# Designing a minibinder against a peptidase S9 protein

The target was a peptidase S9 prolyl oligopeptidase catalytic domain-containing protein.

Target sequence: MPVVAPPPTRARGGDGDGDDEAGGEDDELDEAVAAATLGDGFVRQLVDAAVAAVDHIVHLGVADPARIAVGGHSYGAFMTATLLAHAPPGTFCAGIARSGAYNRTLTPFGFQSITRTTLWQAPAAYAAMSPFFYAHVMGAPLLLIHGAADGNAGTAPLQSERLFEALRGHGKVARLVLLPAEGHGYRARESVLHVLAEMDAWLERYCKRGEG

Starting binder: DDDDFLFRLEPIPSGLRVDVPPLPPPSDFLVIIVVDDDPDDPDADDPDVRRYKVVVLDGNGRLFIYRFRFRR

Folding the sequences together gives this model.
């Protein structure tokens, strides 16, 4: 792992007077701009895209607006949880999130969409990019699936375990499935069949029957 | 062999490209899952065949719609 540079001061006063325009100030500014655009701006853009897609497929007659679920794996799982927290209530009847990273403070030196900045440099962006912080307002049943041996440091099974505990603590409808001996991608035929069965049962209950 | 497939993913024939607001970078794809209960589907009477529509939104705001099927 590369040596972590000390975090720069977030204040723009005198420290941001970068008369040494040989790129050093440009790099630090680029990091600050990236951090500023990752928080509420990222979430708003994600929600706008998802809602537009939902509205379009309803308009086409492809989808019943009450029976639309959202899902994903890895980064898609992060986006799924984020959408359940921030999309208008009722947009999705259920979510299915597989092997995601939901709390960015567990990767405080960056991961995925947060790069070149640390938790201490941009705590608001880390919080905004962590659907874990919004477990109390997730409005649809969430199925969490994770490989129990996931060795990807950013998507360790703890990510799903802690989100599940947070959802249960707030009385939300949630289920956690840990796949024995599976890593970040599910490889055994039995694991794939297990995932399909869990997804089908979740969608049957909360989208086809509308119990949530 | 087709009988050994865990699942099948078939494009809907219209295959329309639709421009919606793009996903924020570095997004890959967003997957939206829709119940498929078309009574005219040849598999509508088979209780062991599970049917969904899968809508994939990419980073350029394009929508791709597929029928997704698997046997219980």
């Amino acid at each position: 792992m590369p040596v972590v540079a000390p975090p720069p001061t977030r204040a723009r006063g005198g420290d941001g007077d970068g008369d040494d325009e040989a790129g050093g100030e440009d790099d630090e500014l680029d990091e600050a701009v990236a951090a500023a655009t990752l928080g509420d701006g990222f979430v708003r853009q994600l929600v706008d895209a998802a809602v537009a897609a939902v509205d379009h497929i309803v308009h086409l007659g492809v989808a019943d607006p009450a029976r639309i679920a959202v899902g994903g794996h890895s980064y898609g799982a992060f986006m799924t949880a984020t959408l359940l927290a921030h999309a208008p209530p009722g947009t999705f009847c259920a979510g299915i999130a597989r092997s995601g990273a939901y709390n960015r403070t567990l990767t405080p030196f960056g991961f995925q969409s947060i790069t070149r900045t640390t938790l201490w440099q941009a705590p608001a962006a880390y919080a905004a990019m962590s659907p874990f912080f919004y477990a109390h307002v997730m409005g649809a049943p969430l199925l969490l699936i994770h490989g129990a041996a996931d060795g990807n440091a950013g998507t360790a099974p703890l990510q799903s375990e802690r989100l599940f505990e947070a959802l249960r603590g707030h009385g939300k409808v949630a289920r956690l499935v840990l796949l024995p001996a599976e890593g970040h991608g599910y490889r055994a035929r039995e694991s794939v069949l297990h995932v399909l069965a869990e997804m089908d049962a979740w969608l049957e209950r909360y989208c086809k029957r509308g119990e949530g | 062999d087709d009988d050994d497939f865990l699942f099948r993913l078939e494009p809907i024939p219209s295959g329309l490209r639709v421009d919606v607001p793009p996903l924020p970078p570095p997004s890959d794809f967003l997957v939206i899952i829709v119940v498929d209960d078309d009574p005219d589907d040849p598999d509508a009477d088979d209780p062991d065949v599970r049917r969904y529509k899968v809508v994939v939104l990419d980073g350029n705001g394009r929508l791709f719609i597929y029928r997704f099927r698997f046997r219980r």

All structures and binding outcomes described here came from computer predictions rather than measurements.

## Y52E+L63S+F70M

The Y52E+L63S+F70M mutant was predicted to bind far less readily than the starting design, which remained the current lead. Binder Y52 had hydrogen-bonded to target D200 and packed against L203 and K208. Glutamate gave up these contacts and put a negative charge near D200. Serine at 63 lost target A53 and H56, while methionine at 70 kept only L196. Charge repulsion and lost packing probably both contributed.

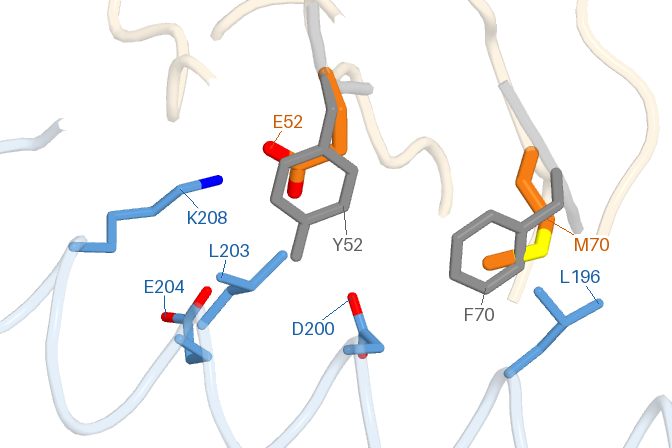
Y52E and F70M near target L196, D200, L203 and K208, with old side chains gray, new ones orange and target residues blue. Throughout, dashed lines are the polar contacts of just the one model drawn; the text follows the consensus of the predictions, so the two can differ.

## S27F+L30F+L63W

S27F+L30F+L63W amounted to a predicted loss for binding and was dropped. Binder F30 kept leucine's contacts with target A50, V70, M79 and L83 and added L46. However, F27 lost the serine's contact with target M79, and W63 traded A53 for I57. Three aromatic rings may have been too bulky, although none was tested alone.

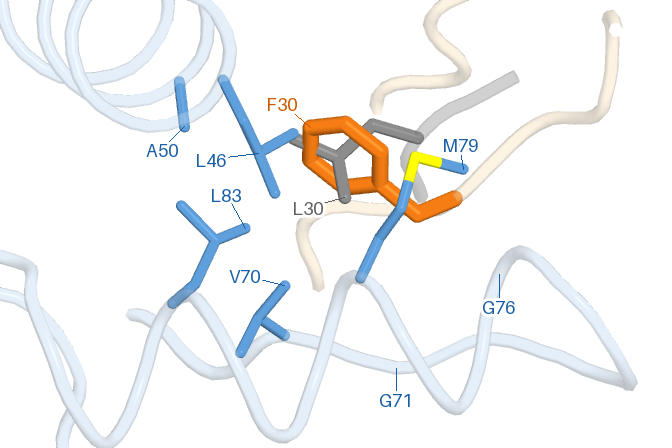
L30F among target L46, A50, V70, M79 and L83.

## V31G

With V31G swapped in, predicted binding ended up about the same, and the current lead stayed. Position 31, in the binder's second strand, hydrogen-bonded to target G71 backbone to backbone. Glycine preserved that bond, suggesting that the side chain mattered little.

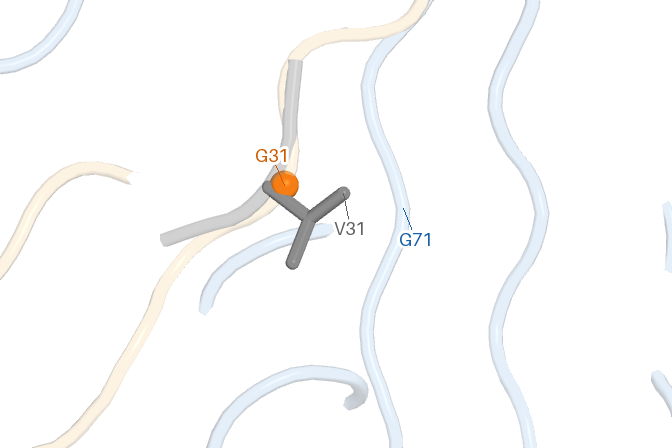
V31G beside target G71.

## D37V+R50W+L63T

The D37V+R50W+L63T mutant was predicted to associate far less readily than the current lead and was discarded. Binder D37 had formed a salt bridge with target R67, and binder R50 with target D200 and E204. The changes removed both charges and shortened the side chain at 63. The mutant could not be placed reliably on the target, so its contacts offered no explanation.

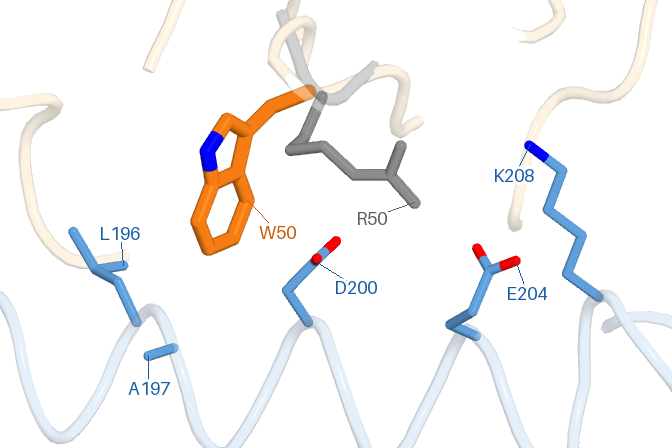
R50W near target D200, E204 and K208.

## R50Q

R50Q made little difference to predicted binding and was not kept. Glutamine gave up the salt bridges to target D200 and E204, but still packed against D200 and hydrogen-bonded to target K208, whose positive charge had sat close to the arginine. These effects may have balanced.

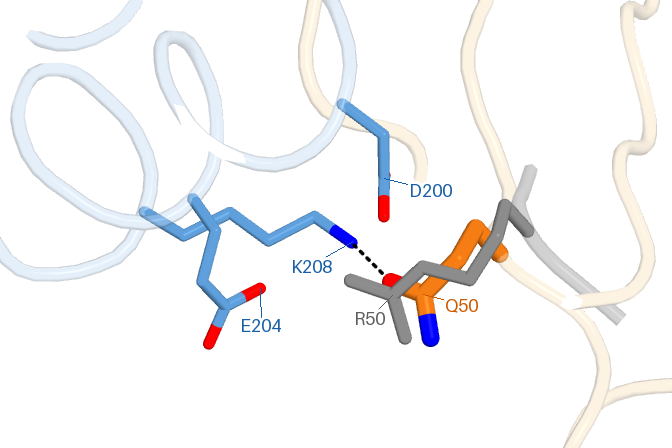
R50Q with target D200, E204 and K208.

## F29E+I65E+F70M

Swapping in F29E+I65E+F70M left a binder expected to perform much like the current lead, which stood. Position 29 only grazed the target with either residue, and E65 loosened the contact with target V62. M70 retained target L196 and D200, as a flexible, hydrophobic replacement for phenylalanine might. Its tolerance here pointed toward Y52E or L63S as the source of the first mutant's loss.

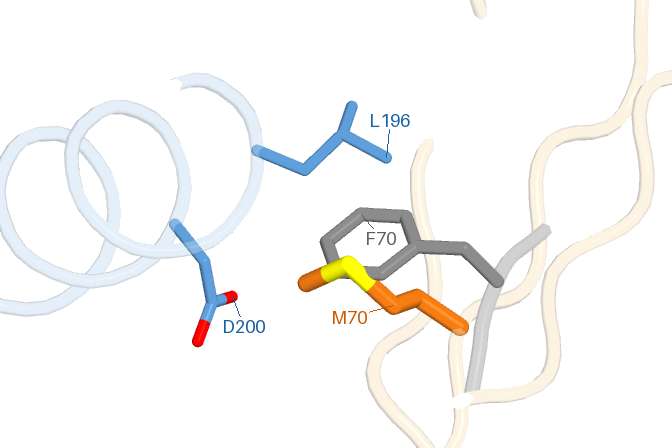
F70M against target L196 and D200.

## V20S+P22A+I33L

The V20S+P22A+I33L mutant was predicted to associate as readily as the current lead and did not replace it. Binder S20 only brushed the helix carrying target A52, where valine had packed. A22 kept its backbone hydrogen bond to target Q45, and L33 kept its own to target A69 while adding packing there. Such bonds can survive a change of side chain.

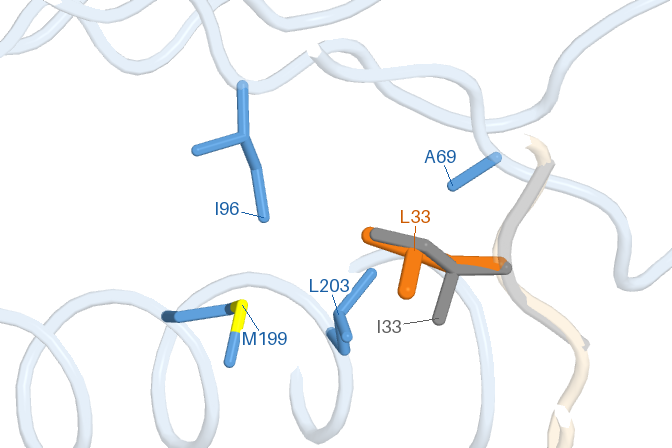
I33L near target A69, I96, M199 and L203.

## L6P+D19K+V35P

L6P+D19K+V35P was a predicted gain for binding and became the current lead. Binder P6 kept target V192 but lost L193, P35 kept target R67 and K208 but lost C207, and position 19 made no lasting contact before or after. Nearby, binder F7 gained packing against target L196, and binder V34 against target I68. Proline restricts the backbone and may have positioned these neighbors, but no single change could be credited.

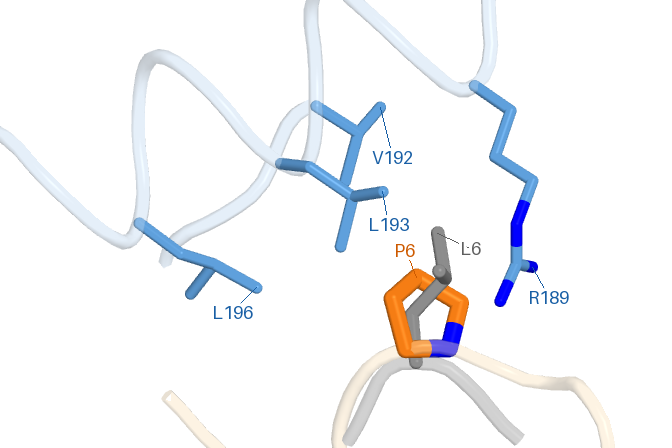
L6P near target R189, V192, L193 and L196.

## F7S+I33Y+L63K

With F7S+I33Y+L63K, the binder ended up far weaker in the prediction, and the changes were rejected. Serine at 7 lost the hydrophobic contact with target L196, while K63 still packed against target A53 and H56. Y33 kept its backbone bond and added packing against target A69, V70, M199 and L203, but the binder shifted. Losing F7 or accommodating the tyrosine could have outweighed the added contacts.

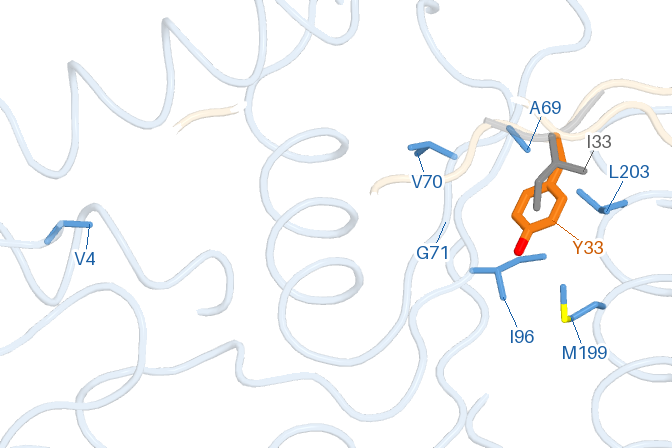
I33Y among target A69, V70, M199 and L203.

## P24H+D37R+F68R

The P24H+D37R+F68R mutant was predicted to bind far less readily than the current lead and was set aside. As the binder shifted, position 24 left target F42, Q45 and L46. Reversing the charge at 37 removed the salt bridge to target R67, and R68 lost phenylalanine's packing against target A5 and L196. Any of these mismatches could have been costly.

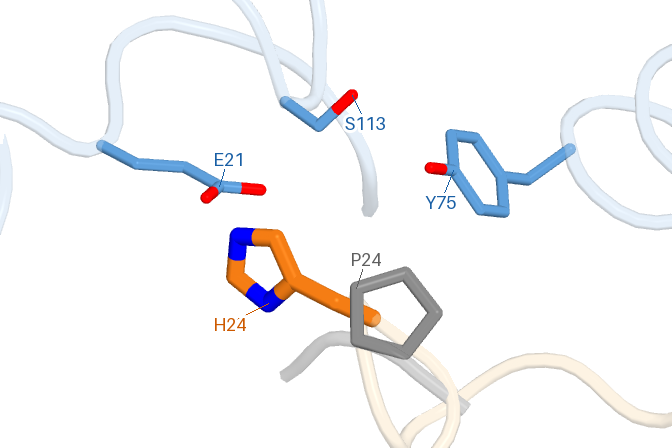
P24H near target E21, Y75 and S113, with the old binder laid onto the new pose.

## I32S

I32S was a loss for predicted binding, so isoleucine stayed. This residue, in the binder's second strand, lay loosely against target A53, V54, I57, I68, A69 and V70. Serine no longer reached the first three. A small polar group probably suited these hydrophobic surroundings poorly, and it may also have weakened the strand, since serine favors sheets less than isoleucine does.

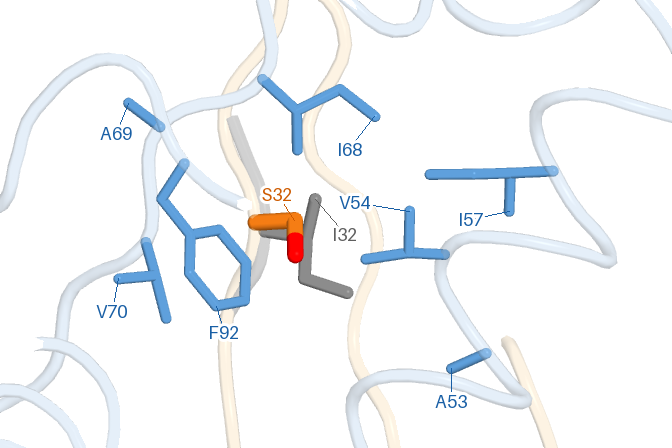
I32S near target A53, V54, I57, I68, A69 and V70.

## P24S+R51Y+I65V

Introducing P24S+R51Y+I65V gave a weaker predicted binder, leaving the current lead in place. Binder S24 only skimmed target F42 where proline had packed against F42, Q45 and L46, and the pose moved. Position 51 remained marginal beside target K208, and V65 lost faint contacts with target L60 and V62. The lost packing at 24 was a plausible cause, but was not isolated.

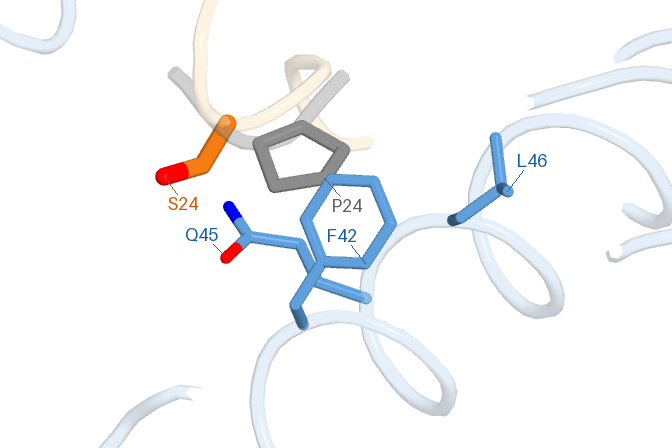
P24S near target F42, Q45 and L46.

## F29P

The F29P mutant was predicted to associate more readily and became the current lead. Phenylalanine had packed against target P8 and T9, whereas proline made no steady contact. Its loop neighbors gained instead: the backbone of binder P26 hydrogen-bonded to target Y75, and binder D28 to the backbone of target G76. Glutamate at 29 had brought no benefit in an earlier combination, so proline probably helped by shaping the loop rather than just by removing the aromatic ring.

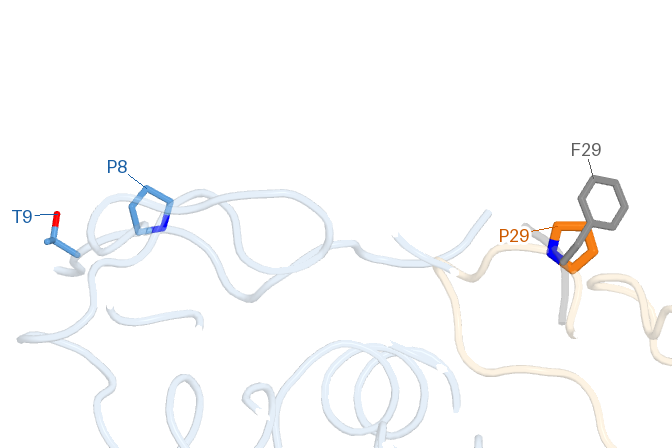
F29P near target P8 and T9.

## R50K

R50K was essentially neutral for predicted binding and was not adopted. Lysine kept the packing and salt bridge with target D200, lost the bridge to E204, and avoided the close approach to target K208. As with glutamine, a long polar side chain seemed sufficient.

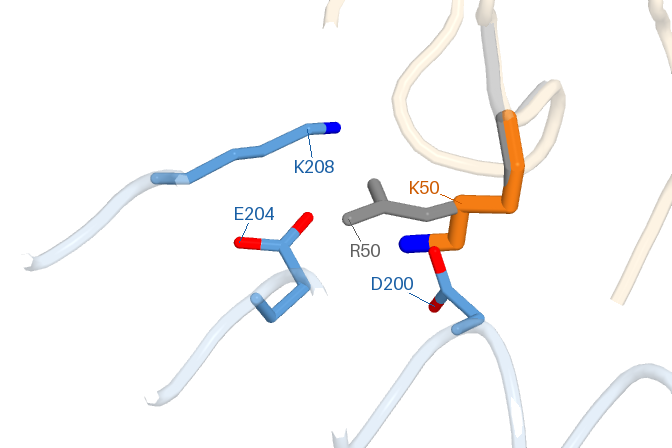
R50K with target D200, E204 and K208.

## L16F+L23D+P24F

With L16F+L23D+P24F swapped in, the binder was expected to match the current lead, which was retained. The pose shifted, and position 16 moved from target L60 to H56. Binder D23 lost target A49 and M79, but F24 took over M79, and binder P21 reached target F42, which position 24 had left. This rearrangement apparently offset even the loss of packing by binder P6 and F7, so proline at 24 was not indispensable.

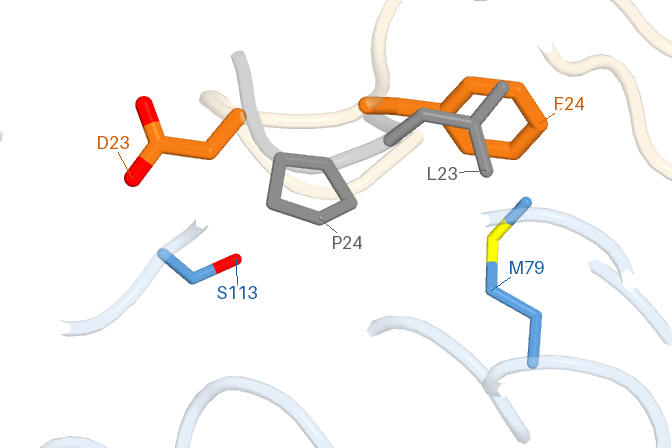
L23D and P24F near target M79 and S113, with the old binder laid onto the new pose.

## P21R

The P21R mutant was predicted to bind less readily than the current lead and was dropped. Arginine kept the contact with target A52 and added D48 and A49, though it formed no salt bridge. Further along the loop, binder L23 and S27 both lost target M79. The proline may have held this loop in a useful shape.

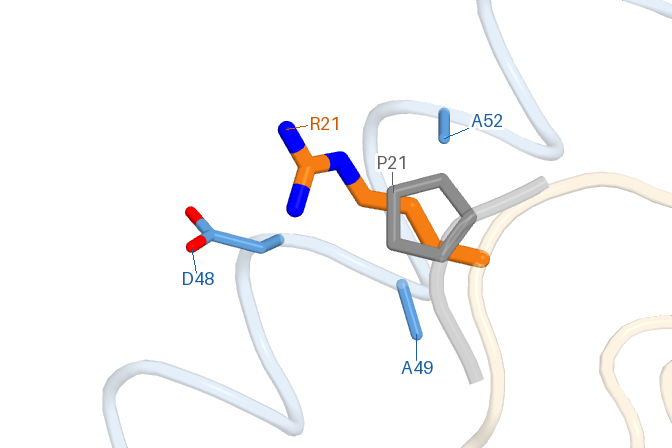
P21R against target D48, A49 and A52.

## R50M+R51F+L57K

R50M+R51F+L57K was a large loss for predicted binding and was rejected. The changes removed binder R50's salt bridges, made position 51 aromatic, and placed a charge where binder L57 had packed against target A49. No reliable complex emerged, so the cause remained open. Since R50Q had been tolerated, losing the charge at 50 was unlikely to explain it alone.

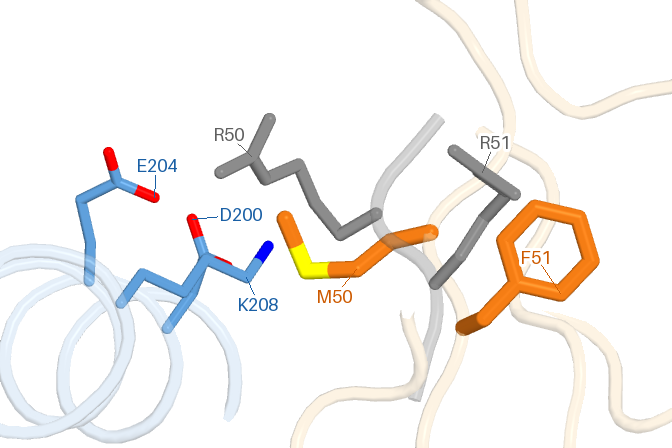
R50M and R51F near target D200, E204 and K208, with the mutant laid onto the earlier design's pose.

## The final design

The best design carried L6P+D19K+F29P+V35P. It was predicted to bind better than the starting design, with a confidently modelled interface.

Final binder: DDDDFPFRLEPIPSGLRVKVPPLPPPSDPLVIIVPDDDPDDPDADDPDVRRYKVVVLDGNGRLFIYRFRFRR

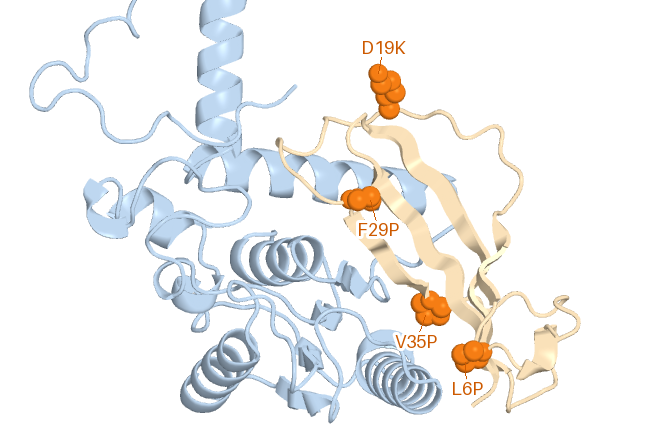
The final complex, with the target pale blue, the binder pale orange and side chains that differ from the start as orange spheres.

## What the target wants from a binder

The predictions favored a binder strand paired with target G71 and A69 through the backbones of positions 31 and 33. Position 31 tolerated glycine and 33 leucine, but position 32 preferred hydrophobic isoleucine to serine.

Around this strand, the favored design placed hydrophobic side chains on the target's helices: binder L30 on A50, M79 and L83; binder L57 on A49; binder L63 on H56; and binder F7, F68 and F70 on L196. Methionine appeared acceptable at 70. At the polar sites, binder D37 paired with target R67, and binder Y52 with target D200. Position 50 accepted arginine, lysine or glutamine.

In the loops, the predictions favored proline at 21 and 29, probably for backbone shape. Prolines at 6 and 35 helped only as far as could be judged from their combination with D19K, and binder P24 covered target F42 and L46.

The changes to avoid most clearly were serine at 32 and arginine at 21. Mutants with an acid at 52, polar residues at 7, 57 or 68, a hydrophobic residue at 50, or any tested replacement at 37 or 63 also had poorer predicted binding, although each carried other changes. Added contacts alone did not ensure a predicted gain.